# A minibinder on the helical face of an anti-sigma factor antagonist

The surface this binder covers is formed by two helices and their neighbouring loops, with hydrophobic side chains lying among polar and basic ones. It belongs to an anti-sigma factor antagonist from Pseudomonadota.

Target sequence: METKMSLEITVTPEAIDGKRISIKGSLDSNTAPELQRQIDAEITDTTRTTIMDFKELNFLSSAGLRVIFKTKKVMDKNGGKFLLVNLQPQIKKVFEIIKALDGMNVFKDQDEMDDYLTDMQNKVIDEG

Starting minibinder, 64 residues: PTKEEIAKEVMDALNNLTEEELEYYSNSETFIIAILDFLQRGKAEELTEKQKERIRKILKKVMQ

In silico complex, binder last:
Amino acid sequence: METKMSLEITVTPEAIDGKRISIKGSLDSNTAPELQRQIDAEITDTTRTTIMDFKELNFLSSAGLRVIFKTKKVMDKNGGKFLLVNLQPQIKKVFEIIKALDGMNVFKDQDEMDDYLTDMQNKVIDEG
Amino acid sequence: PTKEEIAKEVMDALNNLTEEELEYYSNSETFIIAILDFLQRGKAEELTEKQKERIRKILKKVMQ
Repeated sequence: METKMSLEITVTPEAIDGKRISIKGSLDSNTAPELQRQIDAEITDTTRTTIMDFKELNFLSSAGLRVIFKTKKVMDKNGGKFLLVNLQPQIKKVFEIIKALDGMNVFKDQDEMDDYLTDMQNKVIDEG
Repeated sequence: PTKEEIAKEVMDALNNLTEEELEYYSNSETFIIAILDFLQRGKAEELTEKQKERIRKILKKVMQ
């Protein structure tokens, strides 16, 4: 059977007005358009947090990279948070070489991301 | 072409093409795919800082 998708995308609600986009497989020119369609459908100007979970993302093409950065730009425009979590070493290396990690919130795992989000919540409460 | 042939072509381009030629090929999706494949297969550790900078310039268009 050669009809299985090379990419699985799951979008779930995440805490306060957020979305978690979990990606399994390869982001290439054949599969990136589906990710873009899911993002367009799920991420709105009221979305406050977008988490991209790369735990099972094995390969990233230029088409996939464009989708990721377009989504970051949308979230930046909305004044929201764009978070990347669970990058596999080969994926992380691409971002490191192109210095893309500067200005992104990238976390090793869920615990590190949760600590960050809790710290940001406490900071807002203290100041306001 | 094999992964080794792709890696050799990426390295040859990074070493031998002028900045004008690299800029021309940076519009090639095939070339960009070859670079990303090269990086993700563990070959990035073989790169000099000059080669990394050339890759960075090529891939900045993707991030725009």

All structures and shifts in binding described here are computed, and none has been checked by experiment. Each mutant is built on the best design so far, the incumbent, and compared with it. Residues belong to the binder unless identified as the target's.

## Helices 3 and 4 against the target

Set against the starting design, p.Ile33Asp is predicted to bind far more strongly. The start has no reliably modelled position on the target, whereas Asp33, in helix 3, hydrogen-bonds to both the backbone and side chain of target Ser62. A short carboxylate suits these donors and probably anchors the helix. This mutant becomes the incumbent.

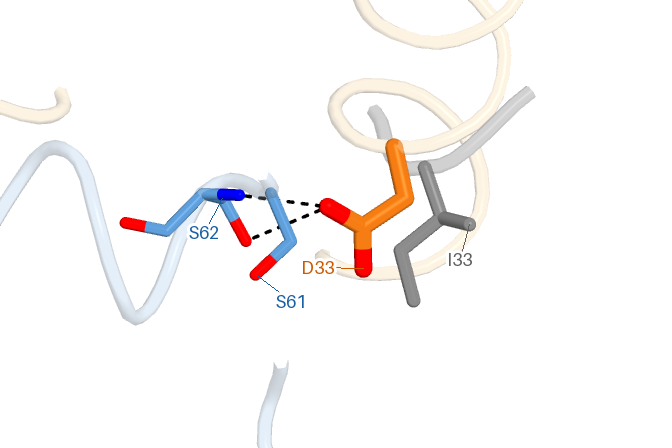
Mutation p.Ile33Asp beside target Ser61 and Ser62, with the old side chain gray, the new one orange and target residues blue. In every panel, a dashed line is a polar contact in that particular model; only those that persist from model to model count as bonds in the text.

Grafting p.Lys60Trp onto the incumbent leaves its predicted grip about the same. In helix 4, lysine and tryptophan alike only graze target Leu101, so the large ring apparently finds little to bury itself against. Lys60 stays.

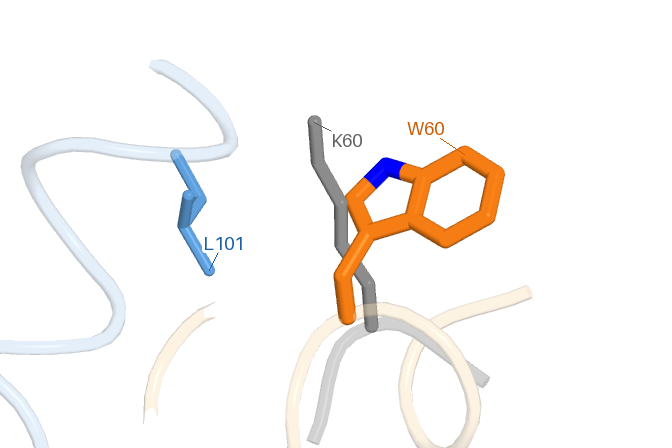
Mutation p.Lys60Trp near target Leu101.

With p.Asp37Glu + p.Arg41Lys, binding is expected to be essentially unaffected. In helix 3, Asp37 only brushes target Phe59 and Arg41 has no lasting partner. Both replacements keep their charge and rest against that ring, but neither is retained.

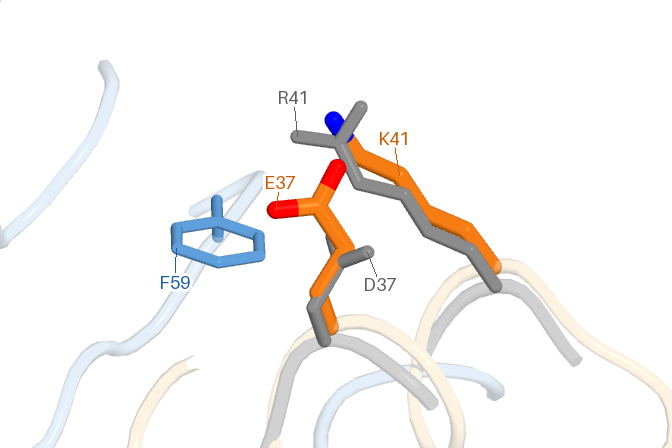
Mutations p.Asp37Glu + p.Arg41Lys beside target Phe59.

The sequence containing p.Arg56Ala is modelled to bind about as tightly as the incumbent. Arg56, in helix 4, lies against target Ile97 and Ile98 and hydrogen-bonds to the former's backbone. Alanine trades all this for contact with target Leu101, suggesting that the hydrogen bond is dispensable. Arg56 stays.

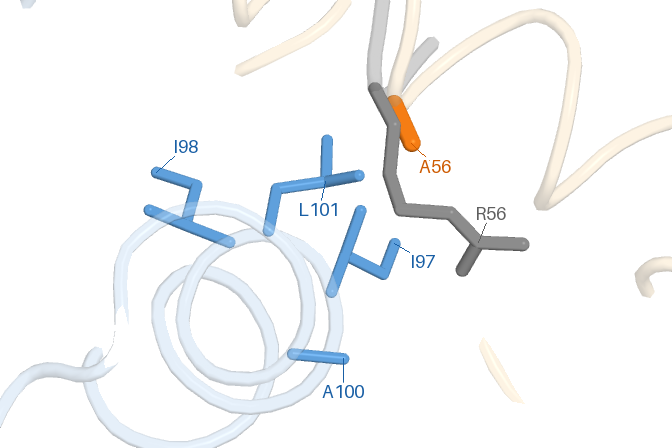
Mutation p.Arg56Ala with target Ile97, Ile98, Ala100 and Leu101.

Compared with the incumbent, p.Lys52Met is predicted to be roughly equivalent. Either side chain meets target Ile97 from helix 4. Leu59 gains contact with that isoleucine while Ile55 and Arg56 lose it, perhaps an even exchange. The mutation is dropped.

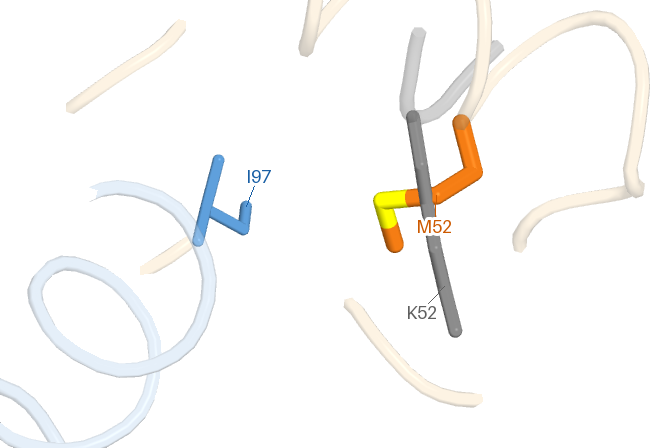
Mutation p.Lys52Met beside target Ile97.

Adding p.Ile32Asn + p.Arg56His makes little difference to the computed grip. Asn32 only skims target Ser62, against which Ile32 rests, and Glu29 loses its hydrogen bond there. At position 56, histidine moves the backbone hydrogen bond from target Ile97 to Ile98 and lies against target Ile98 and Lys99. Neither mutation is kept.

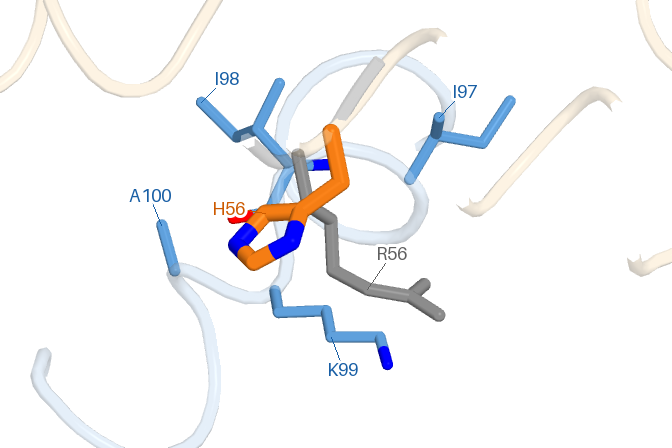
Mutation p.Arg56His with target Ile97, Ile98, Lys99 and Ala100.

## Around target Ser62

Under p.Leu36Asn, interaction is predicted to be strongly disfavoured. Leu36, in helix 3, nestles against target Ser61, Ser62 and Val94. Asparagine instead hydrogen-bonds to the backbone of target Leu60, which probably cannot repay the lost nonpolar packing and the cost of taking an amide out of water. Leu36 stays.

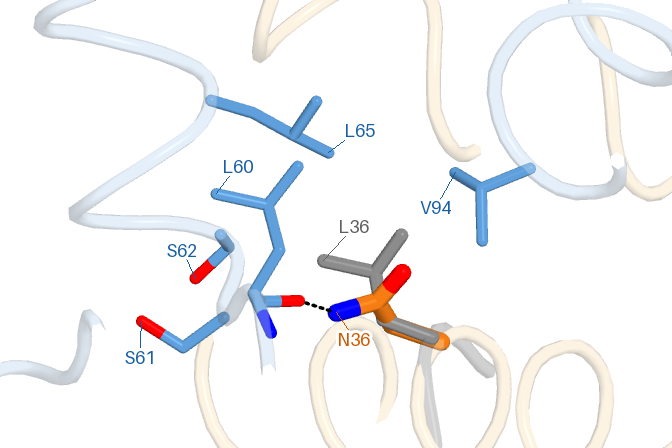
Mutation p.Leu36Asn among target Leu60, Ser61, Ser62, Leu65 and Val94.

The p.Ile32Leu mutant is expected to bind with much the same tightness as the incumbent. Both isomers sit against target Ser62, so the position of the branch seems unimportant. Ile32 remains.

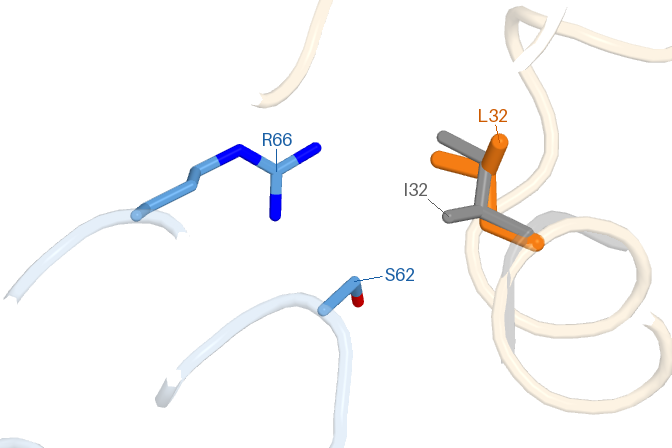
Mutation p.Ile32Leu near target Ser62 and Arg66.

Against the incumbent, p.Glu29Trp comes out about level in predicted affinity. Glu29, in helix 3, hydrogen-bonds to target Ser62 and forms a salt bridge with target Arg66. Tryptophan lies across both, and its broad surface may compensate for the lost polar bonds. Glu29 is retained.

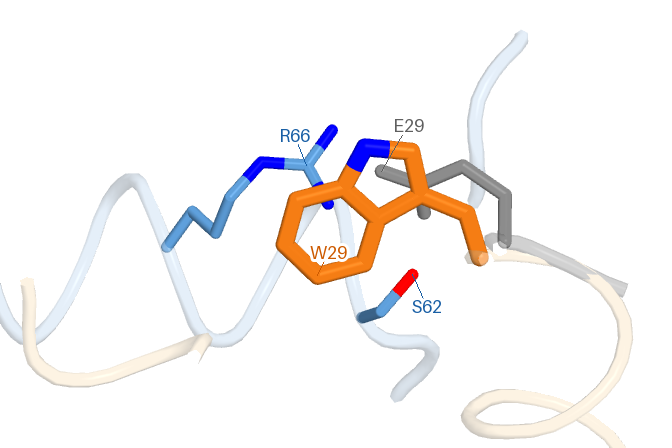
Mutation p.Glu29Trp beside target Ser62 and Arg66.

## The binder's scaffold and the patch around target Val94

Grafting p.Leu17Ala onto the incumbent improves its predicted grip. Neither side chain at this loop position keeps contact with the target, and Met63 loses a backbone hydrogen bond to target Lys73, so the contacts do not explain the gain. Ala17 joins Asp33 in the incumbent.

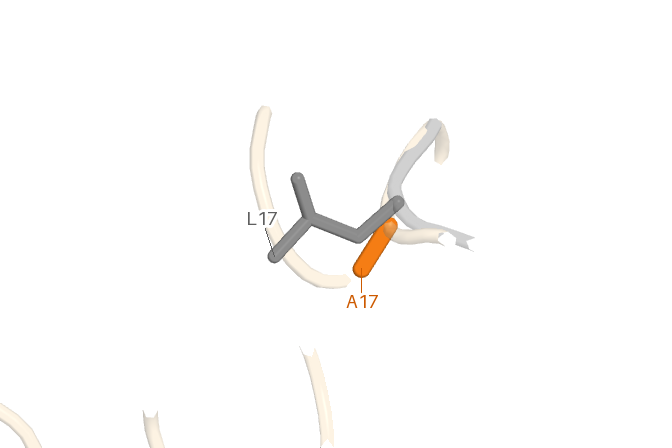
Mutation p.Leu17Ala, with no target residue near enough to draw.

With p.Leu39Ile, the modelled interaction is largely unaffected. Leu39, in helix 3, meets target Ile97, while isoleucine also reaches target Lys93 and Val94. A wider footprint need not mean a better design, and the incumbent stands.

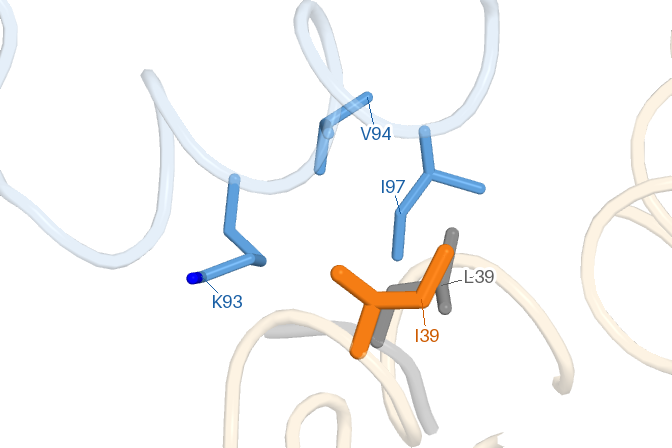
Mutation p.Leu39Ile with target Lys93, Val94 and Ile97.

The sequence containing p.Leu36Ser is predicted to bind far more loosely. Leucine's packing against target Ser61, Ser62, Leu65 and Val94 gives way to a hydrogen bond with the backbone of target Leu60. Serine thus echoes asparagine, strengthening the inference that this site needs hydrophobic bulk. It is discarded.

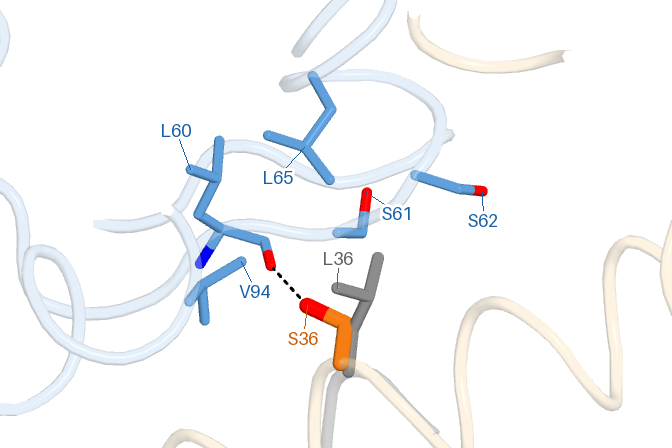
Mutation p.Leu36Ser among target Leu60, Ser61, Ser62, Leu65 and Val94.

Relative to the incumbent, p.Ala7Asp + p.Leu39Ile gives stronger predicted binding. Ile39 again extends contact from target Ile97 to target Lys93 and Val94, while position 7, in helix 1, has no persistent target partner before or after. Since p.Leu39Ile alone makes little difference, Asp7 seems to contribute, independently or together with it, though no contact shows how. Both enter the incumbent.

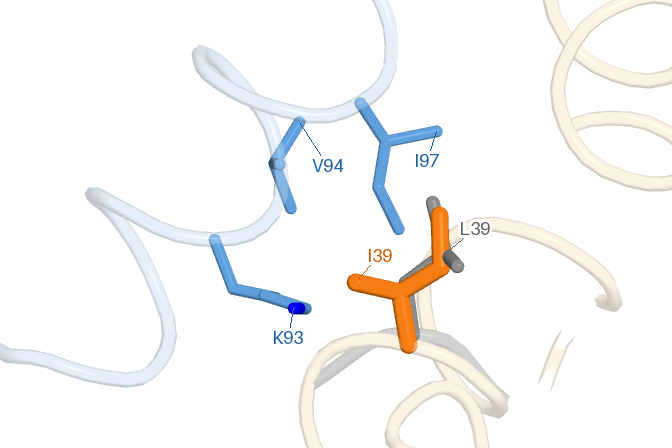
Mutation p.Leu39Ile beside target Lys93, Val94 and Ile97.

## Target Ser62 and Lys93

Introducing p.Asp33Thr + p.Glu45Gly loosens the computed grip. Threonine loses aspartate's hydrogen bonds to target Ser62 and finds no stable substitute. In the loop after helix 3, Glu45's salt bridge with target Lys93 becomes a hydrogen bond through glycine's backbone. Either loss could be responsible, and neither mutation is kept.

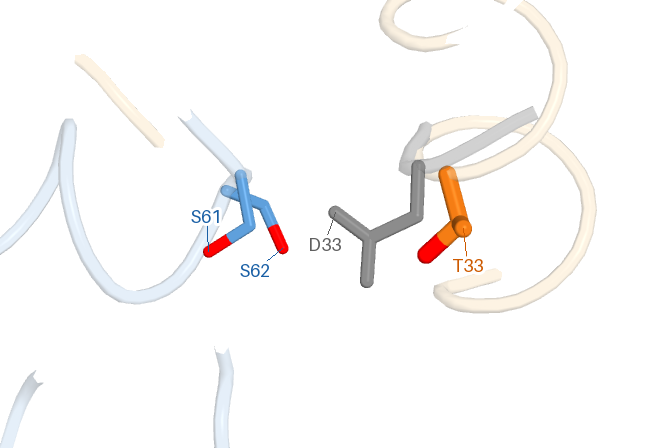
Mutation p.Asp33Thr near target Ser61 and Ser62.

Under p.Leu36Ser + p.Glu45Gln, interaction is expected to be disfavoured. Ser36 again exchanges leucine's packing for a hydrogen bond to the backbone of target Leu60, and neutral Gln45 lets go of target Lys93. Serine's earlier result makes it the likely cause, leaving the salt bridge's value uncertain. The incumbent stands.

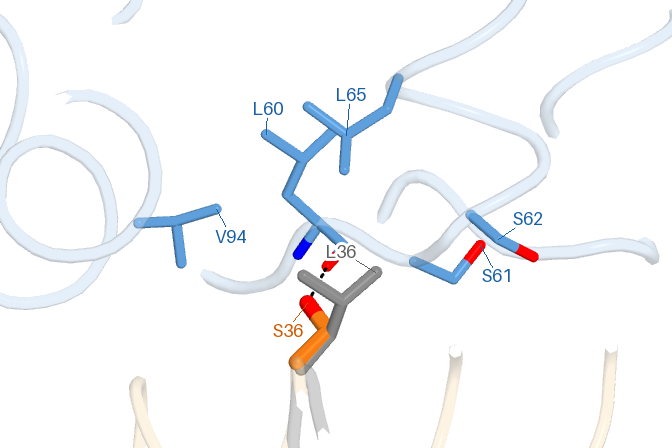
Mutation p.Leu36Ser with target Leu60, Ser61, Ser62, Leu65 and Val94.

## Helix 4 and the surface around target Ile98

The p.Asp37Ile + p.Arg56Asn mutant is modelled to bind far more loosely. Ile37 settles against target Phe59, which aspartate hardly reaches. Asn56 still meets target Ile98 but loses arginine's contact with target Lys99 and its hydrogen bond to the backbone of target Ile97. Both positions tolerate other replacements in earlier mutants, so the contacts do not readily explain so large a drop. The pair is discarded.

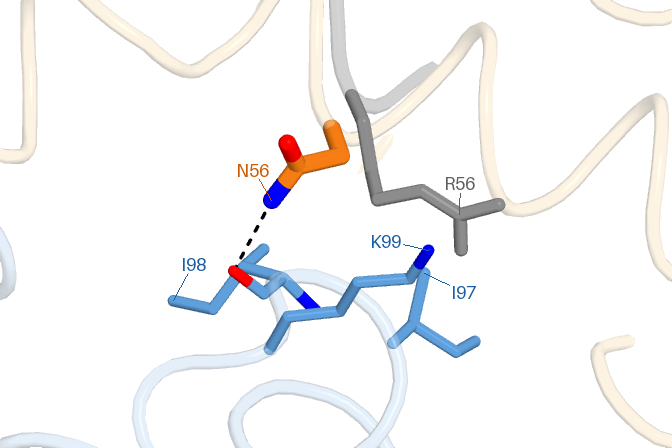
Mutation p.Arg56Asn beside target Ile97, Ile98 and Lys99.

Next to the incumbent, p.Val10Ile + p.Leu59Gln is predicted to bind more weakly. Position 10, in helix 1, has no regular target contact with either side chain. Gln59 presses against target Ile98, which leucine only grazes, while Met63 loses contact there and Glu29 loses its hydrogen bond to target Ser62. An amide may suit this nonpolar surface poorly, but the two mutations' effects cannot be separated. Neither is kept.

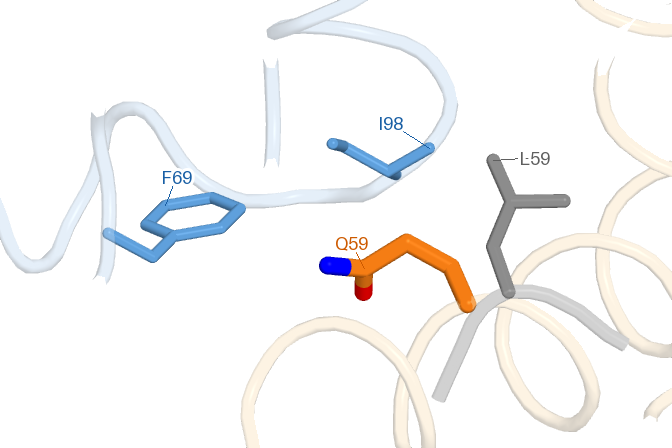
Mutation p.Leu59Gln near target Phe69 and Ile98.

Grafting p.Lys61Glu onto the incumbent leaves its expected grip about unchanged. Both side chains make only glancing contact with target Arg66, probably too little for the charge reversal to matter. Lys61 stays.

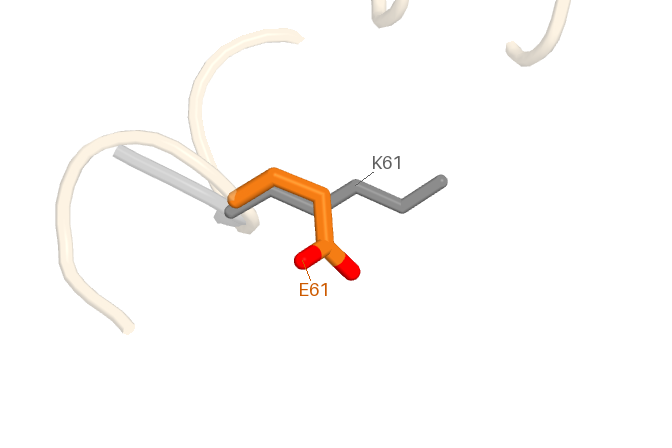
Mutation p.Lys61Glu, with no target residue close enough to show.

With p.Met63Gly, interaction is predicted to be disfavoured. Met63, at the end of helix 4, lies against target Phe69 and Ile98, whereas glycine offers only a backbone hydrogen bond to target Lys73. Removing the side chain probably uncovers this hydrophobic patch and may also fray the helix. Met63 is retained.

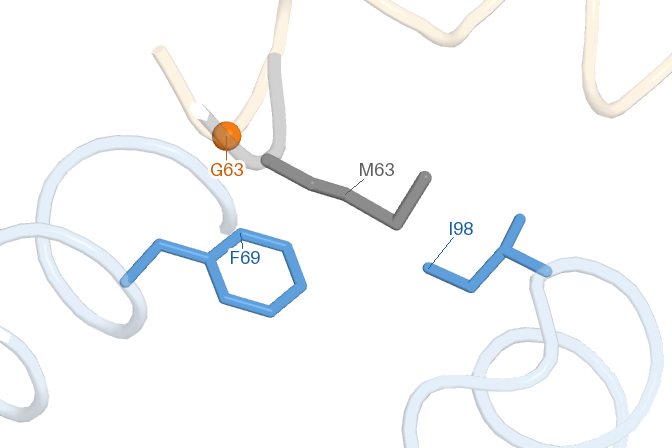
Mutation p.Met63Gly beside target Phe69 and Ile98.

## The interface as a whole

The best design carries p.Ala7Asp + p.Leu17Ala + p.Ile33Asp + p.Leu39Ile. It has a confidently modelled interface and is predicted to bind far better than the start.

Its sequence: PTKEEIDKEVMDALNNATEEELEYYSNSETFIDAILDFIQRGKAEELTEKQKERIRKILKKVMQ

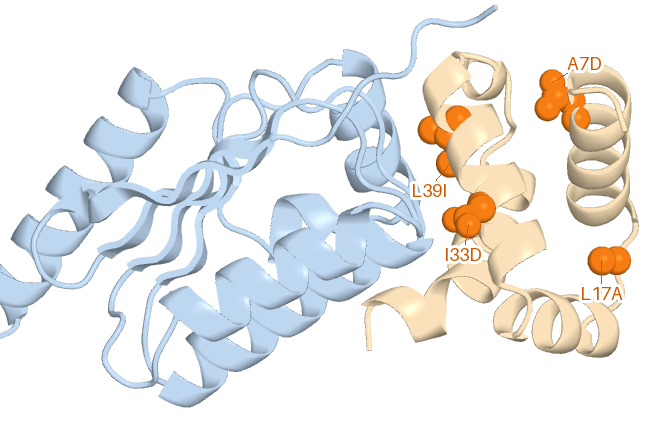
The whole final complex, with the target pale blue, the binder pale orange and side chains that differ from the start as orange spheres.

The predictions favour a polar anchor beside a hydrophobic one on helix 3: aspartate at 33 to hydrogen-bond with target Ser62, and leucine at 36 to pack against target Ser61, Ser62, Leu65 and Val94. On helix 4 they favour a substantial nonpolar side chain at 63, here methionine, over target Phe69 and Ile98.

Ile39 and Glu45 extend the interface toward target Lys93, though neither has a demonstrated benefit alone. Gln40, which hydrogen-bonds to the backbone of target Leu60, is untested. Away from the interface, the predictions favour Ala17 and, alongside Ile39, Asp7. Positions 29, 32, 52, 60 and 61 tolerate the replacements tried.

The predictions argue against pairing Ile37 with Asn56, Ile10 with Gln59, or Thr33 with Gly45. Most clearly, they argue against giving up hydrophobic packing at 36 or 63, even when a new hydrogen bond takes its place.